# Mutating a minibinder against elongation factor Tu

Our target was elongation factor Tu from Pseudomonadota, possibly just one domain of it.

Target sequence: MENIIATVEISIDVPDPKVSGVRTGYSPHHKFARIDWLASGKHVYDDTDVHYPGETLKAKIKFASWEHMRDSVGVGDHFEILENDRLIGHGVVDAIL

Starting binder: DFDFDLDINFDVDPDDLDEDLKNMSPQEISKTLVDETESGKVPLKKLLKSFMALYQLAKKKYKKAKKKEKSKYITTAFDSILKIEDAQEELEKQ

Computed backbone of the complex, before any changes:
């Protein structure tokens, strides 16, 4: 069961854009200002298509560490999307589920 | 930091990892297992056990790590949990 709904952007204006794209099941890291670790989470989009840099998407996200994050994540919070040290994009929390 | 000694425990030892992985850092092992998962060439049950072993390794290293190094082991541990859950779901479909 997913933990949040977020608006995510797969960014173009980063050093190494994810040109291969993303699809449902994509499991990057997420950096929230109040969380000391990179939180891996699985994205579920509204479709089964591949989405490319420049796209803004609605995503449901399930975090493996949610029980340790939930008190530190709120609606309107911004986060970075990363693959380890590679910046992929960013997002904003729309809802806590 | 938070209490990493949660009720999550697997009956798998870090020594259950393949020998070629044992000389790698937990982060390098994680990358390798993710690559193997994406290849589709490694049995799902083996990947499940490997991620469980990686989780146990990350947990062990977390307990011994200096404060500034703890976050990377927390990251690896929960990366592994997510992969374990994915593998378990996929096995239930089979």

Every structure and every effect on binding here was a computer's prediction, and none was measured.

## Round 1: D1N and D18P

With D1N and D18P introduced, the predicted verdict for binding was essentially no change. The binder's D1, in the opening loop, had sat near the target's D36, acid beside acid. Asparagine removed that clash of charges but found no lasting partner, and loop position 18 made no steady target contact in either form. The clash had apparently cost little. We kept the starting design as the reference, meaning the best design so far.

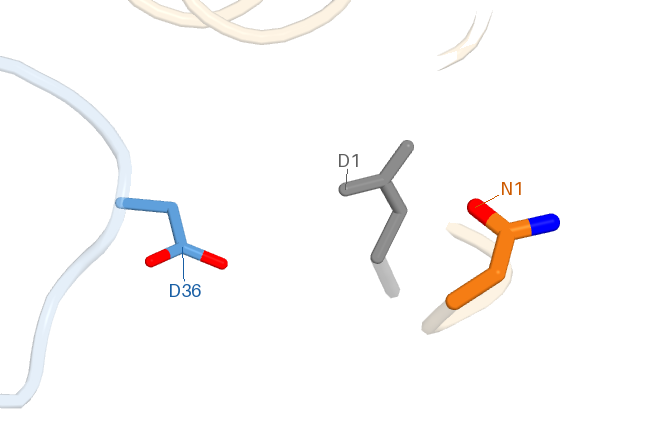
D1N near the target's D36, with the old side chain in gray, the new one in orange and target residues in blue. In every panel, a dashed line is a polar contact in that particular model; only those that persist from model to model count as bonds in the text.

## Round 2: F2S and T75K

The affinity of the F2S, T75K variant was estimated to be far lower than the reference's. The binder's F2 had rested against the target's W37 and H68. T75, on the binder's third helix, had touched the target's H29 and L38 and hydrogen-bonded to the L38 backbone. The variant could not be placed reliably, so we could only infer that losing an aromatic ring, squeezing in a long lysine, or both had disrupted the fit.

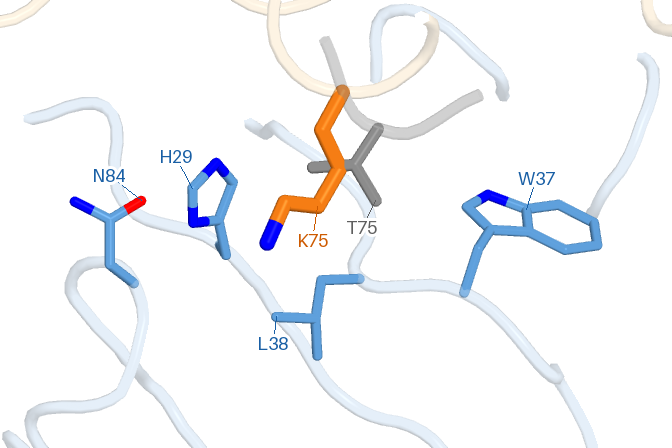
T75K with the target's H29, W37, L38 and N84.

## Round 3: F78S and I81M

There was reason to expect that F78S with I81M made binding much weaker. On the third helix, F78 had covered the target's A64, S65 and H68, while I81 leaned on A64. The small serine only grazed the target's S40 and A64, and the methionine scarcely reached A64. The binder's D79 and L82 picked up contacts, but these seemed poor compensation for the uncovered surface.

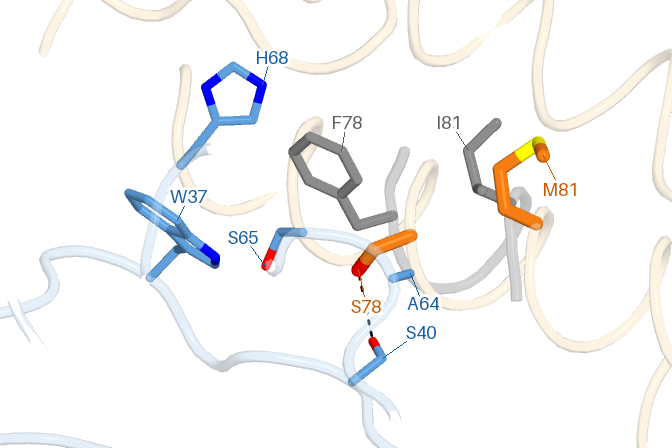
F78S and I81M with the target's W37, S40, A64, S65 and H68.

## Round 4: F78H and I81F

When F78H and I81F went in, the computed verdict was a large impairment. Histidine kept a ring against the target's A64 and S65 but lost H68. Phenylalanine at 81, despite its size, only brushed A64, and the binder's T75 slipped off the target's L38. New contacts from the binder's F4 and L82 did not rescue the design. Bulk at 81 was apparently no substitute for fit, though either mutation could have done the damage.

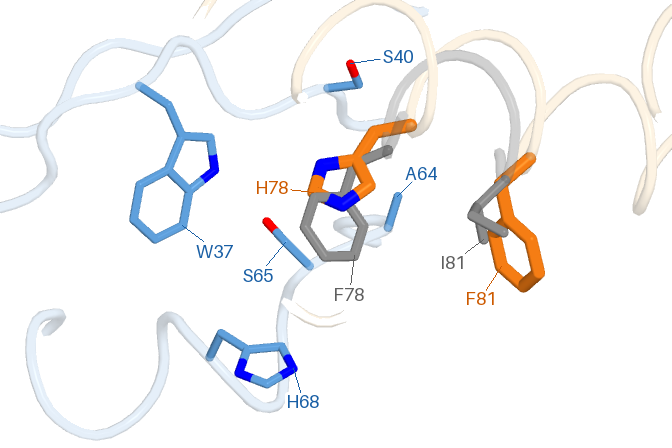
F78H and I81F with the target's W37, S40, A64, S65 and H68.

## Round 5: A53G and F78Q

The A53G, F78Q variant's affinity was estimated to be higher than the reference's. Position 53, on the binder's second helix, had no steady target contact before or after. At 78, glutamine gave up the target's H68, kept A64 and S65, and reached W37, A39 and S40. It also hydrogen-bonded to the target's S65 and to the backbone of L38 and S40.

Why might that help? An amide can both donate and accept hydrogen bonds, satisfying backbone groups that a phenyl ring cannot. Meanwhile, the binder's T75 let go of the target's L38, while its F4 gained S65 and its L82 gained A64. Glutamine was the likelier cause of the gain, although it was not separated from A53G. We carried both forward in the new reference.

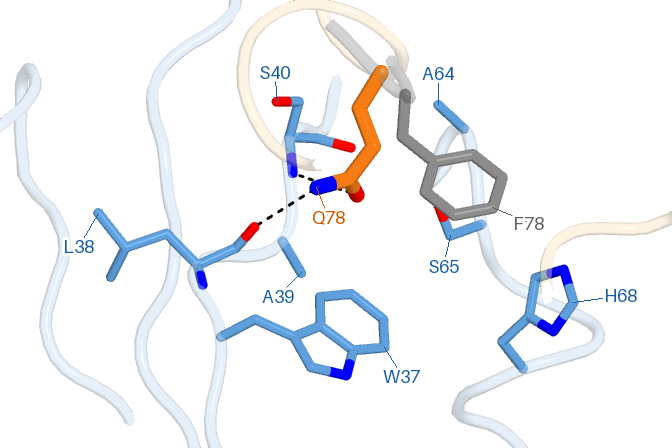
F78Q with the target's W37, L38, A39, S40, A64, S65 and H68.

## Round 6: V34T and D79R

V34T with D79R was expected to make binding far weaker. V34, on the binder's first helix, had no steady target contact, whereas D79, on the third, had hydrogen-bonded to the target's H29 and S40. No trustworthy binding arrangement emerged. Suspicion fell on replacing a short acid with a long, positive side chain, but an effect of V34T on the fold could not be excluded.

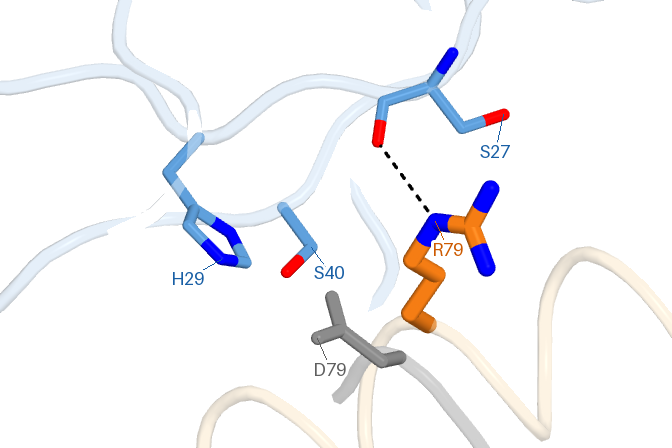
D79R with the target's S27, H29 and S40.

## Round 7: Q78N and E89F

Introducing Q78N and E89F brought a predicted verdict of severe impairment. Asparagine offered the same amide on a side chain one carbon shorter. It still touched the target's A64 and hydrogen-bonded to S65, but lost W37, A39 and the backbone bonds to L38 and S40, which suggested that reach mattered. Farther along the helix, E89F removed a salt bridge to the target's K42 and offered nothing in return, so the blame may have been shared.

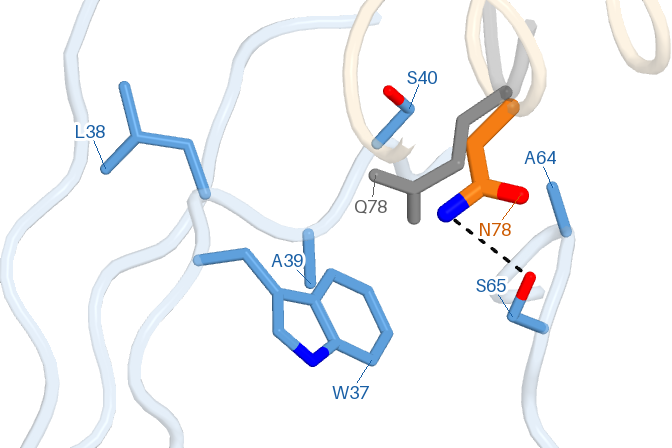
Q78N with the target's W37, L38, A39, S40, A64 and S65.

## Round 8: Q78V and E85D

For Q78V with E85D, the estimated affinity lay far below the reference's. Valine has no polar tip, and it retained only a contact with the target's S65. Shortening the binder's E85 to aspartate preserved the charge but lost the salt bridge to the target's K62. The binder's T75 regained its hold on the target's L38, yet that apparently could not offset the polar contacts lost.

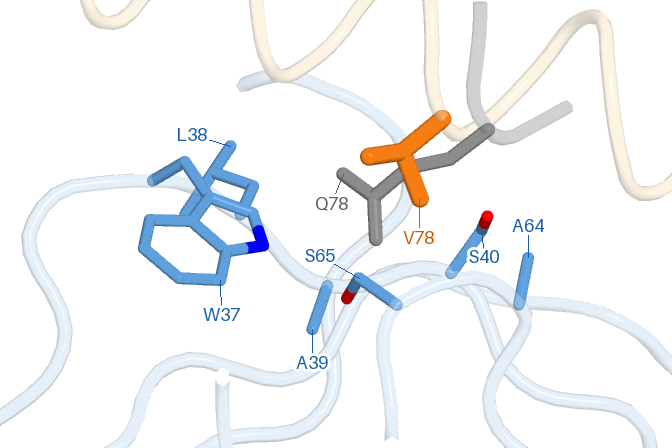
Q78V with the target's W37, L38, A39, S40, A64 and S65.

## Round 9: F2L and F4L

There was reason to expect that F2L and F4L made binding stronger. In the reference, the binder's F2 no longer had a steady partner, and F4 lay against the target's S65 and H68. L2 only skimmed the target's D36 and W37, but L4 kept S65 and H68 and added W37. The binder's T75 also recovered contact with the target's L38.

A smaller, branched hydrophobic side chain may have let the loop settle more snugly. Position 4 looked the more important, though the mutations were not tried separately. Both entered the new reference.

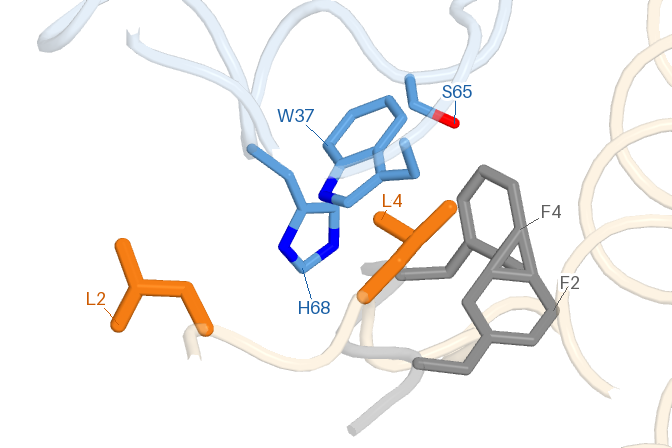
F4L and F2L with the target's W37, S65 and H68, the old binder laid onto the new pose.

## Round 10: Q78F and D79R

With Q78F and D79R in place, the computed verdict was impairment. Phenylalanine returned to the target's A64, S65 and H68, giving up glutamine's hydrogen bonds. Arginine found a place this time, lying along the target's H29 and S40 and hydrogen-bonding to S40 and the S27 backbone, although aspartate's bond to H29 was gone. So arginine could be accommodated here, but its contacts did not appear to repay what the pair had lost.

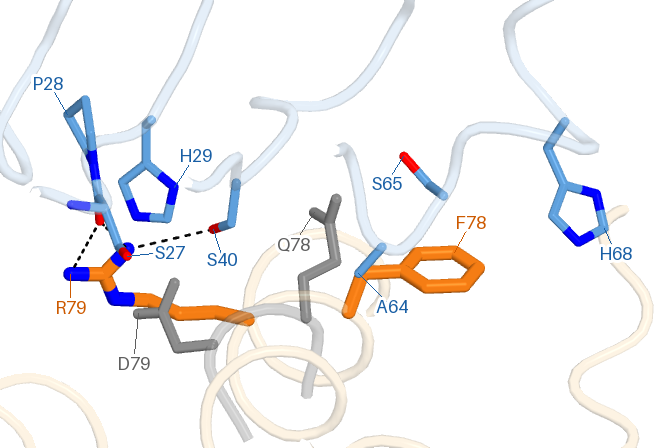
Q78F and D79R with the target's S27, H29, S40, A64, S65 and H68.

## Round 11: Q78I and I81Y

The Q78I, I81Y variant was estimated to have far less affinity than the reference. Isoleucine could not supply the side-chain hydrogen bonds that Q78 had made to the target's L38, S40 and S65. Tyrosine put a large ring where I81 had met the target's small A64. These explanations remained conjecture, since the binder's position on the target was too uncertain to read.

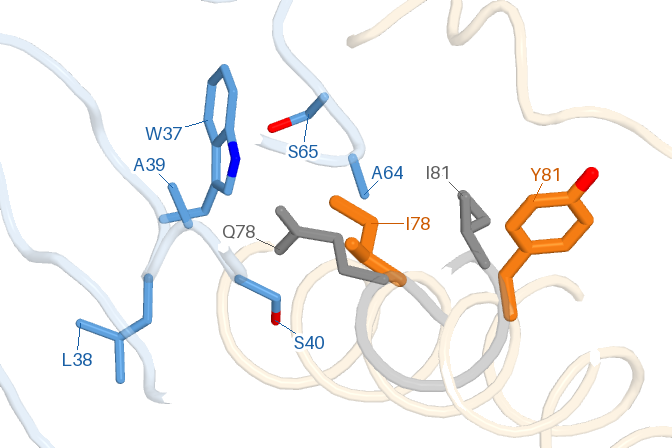
Q78I and I81Y with the target's W37, L38, A39, S40, A64 and S65.

## Round 12: L4F and D79R

We could expect L4F with D79R to weaken binding greatly. Phenylalanine at 4 kept the target's W37 and H68 but lost S65. Arginine made only glancing contact with the target's S27 and S40, in place of aspartate's hydrogen bonds. And notice what happened next door: the binder's Q78, though unchanged, lost the target's W37, A39 and the L38 backbone bond. D79 may have been helping to position its neighbor.

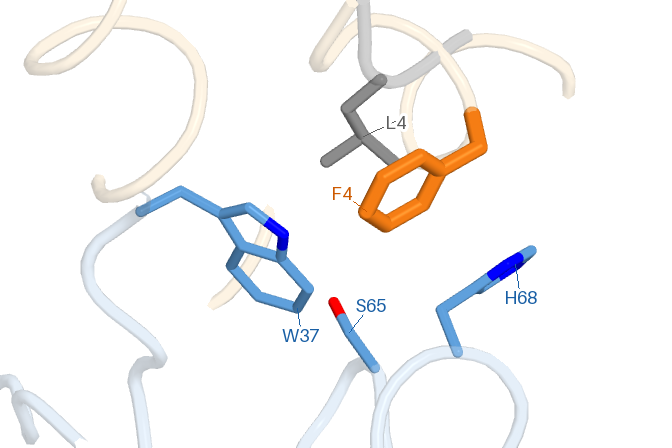
L4F with the target's W37, S65 and H68, the old binder laid onto the new pose.

## Round 13: L4F and Q78D

Once L4F and Q78D were introduced, the predicted verdict was a major impairment. This time F4 touched the target's S65 and H68 but missed W37. Aspartate at 78 hydrogen-bonded to the target's W37, S65 and S40 backbone, but lost A39 and the L38 backbone. So much bonding made the size of the drop hard to explain from contacts alone. Perhaps burying a charge was costly, and unlike glutamine, a carboxylate cannot donate a hydrogen bond.

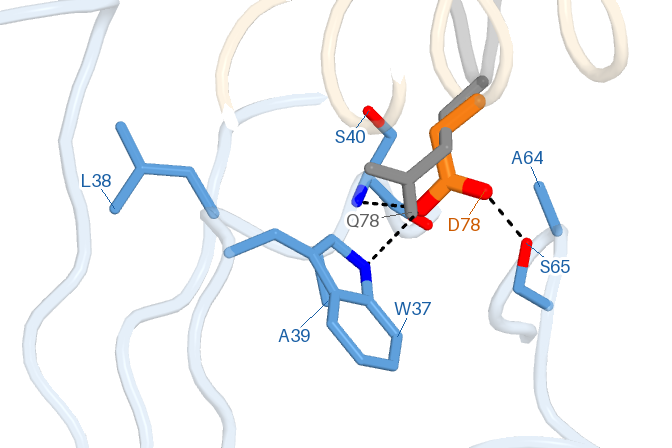
Q78D with the target's W37, L38, A39, S40, A64 and S65.

## Round 14: T75H and D79S

With T75H and D79S, estimated affinity fell far short of the reference's. These binder positions sat one helical turn apart, and both had met the target's H29, with T75 also touching L38 and D79 bonding to S40. The variant yielded no dependable pose. Histidine may have crowded the site, or serine may have been too short to stand in for aspartate.

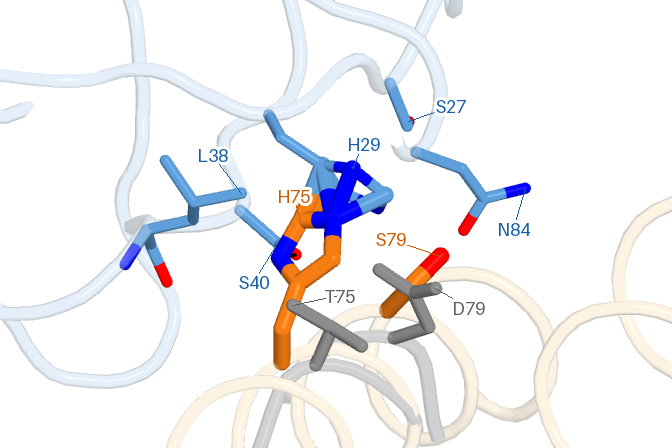
T75H and D79S with the target's S27, H29, L38, S40 and N84.

## Round 15: L4Q and E89R

There were grounds to expect much weaker binding from L4Q and E89R. Glutamine at 4 held on to the target's H68 alone, losing W37 and S65. E89 had been only loosely in touch with the target's K42 and K62, and arginine now put a positive charge near K42. Lost hydrophobic contact and new repulsion could both have contributed.

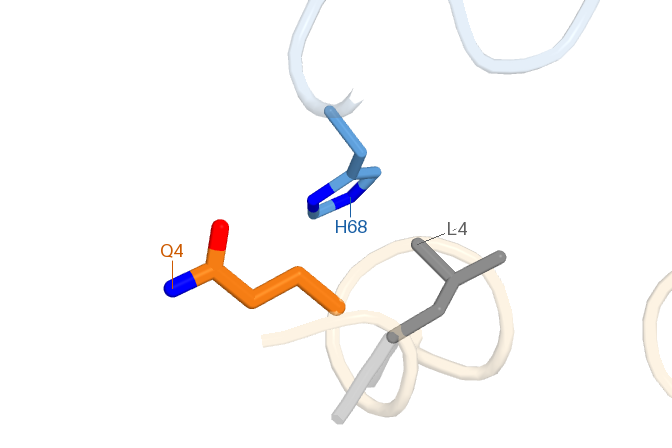
L4Q with the target's H68, the old binder laid onto the new pose.

## Round 16: L4M and D79G

When L4M and D79G were introduced, the modelled verdict was a large impairment. Methionine preserved leucine's contacts with the target's W37, S65 and H68, which pointed suspicion toward position 79. Glycine lost the hydrogen bonds to the target's H29 and S40, and it also tends to destabilize helices. Once again the binder's Q78 loosened, losing the L38 backbone bond and its close fit against the target's A39 and S40.

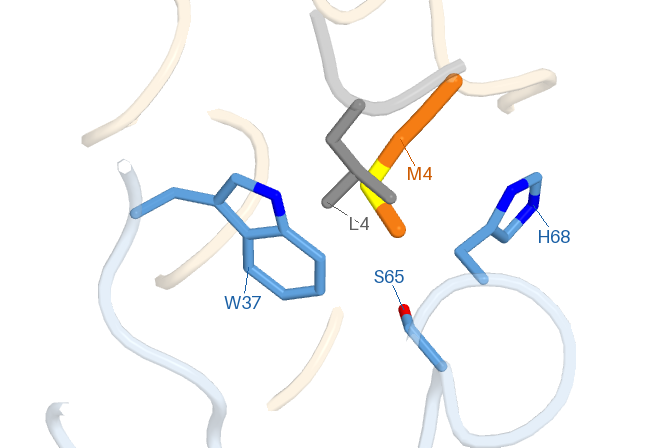
L4M with the target's W37, S65 and H68.

## The resulting design

The best design overall came from round 9 and carried F2L, F4L, A53G and F78Q. It was predicted to bind far better than the starting design, with a confidently modelled interface.

Final binder: DLDLDLDINFDVDPDDLDEDLKNMSPQEISKTLVDETESGKVPLKKLLKSFMGLYQLAKKKYKKAKKKEKSKYITTAQDSILKIEDAQEELEKQ

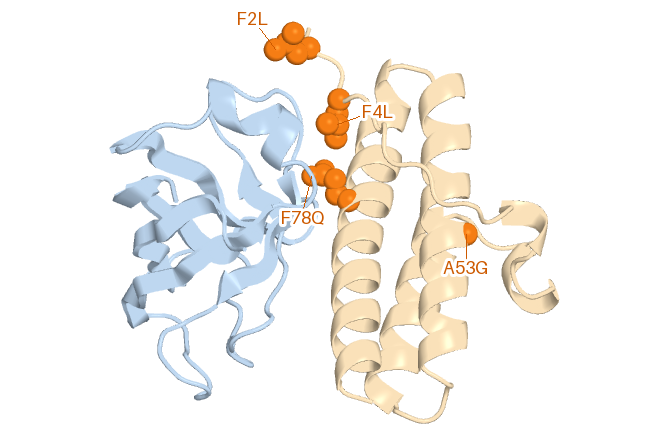
The final complex, with the target in pale blue, the binder in pale orange and the side chains that differ from the start as orange spheres.

## What this target wanted

The predictions favored an interface carried by the binder's third helix and opening loop. At its center they preferred glutamine at 78, a neutral amide long enough to bond with the target's S65 and the backbone of L38 and S40. Beside it they favored aspartate at 79, bonding to the target's H29 and S40.

Around that polar center, they favored modestly sized side chains. The binder's L4 met the target's W37, S65 and H68, its T75 met H29 and L38, and its I81 met A64. The binder's I74 and L82, never varied, added hydrophobic contact, while the backbone of its D1 and D5 bonded to the target's D36 and H68. Farther along the helix, the binder's acidic E85 and D86 paired with the target's K62 and K42.

Because mutations came in pairs, the warnings were less certain for any single position. The predictions disfavored designs with shorter, charged or purely hydrophobic residues at 78, any tested replacement of D79, larger residues at 75, or aromatic rings at 81. They also went against designs with a polar residue at 4, a shortened acid at 85, or a positive charge facing the target's K42.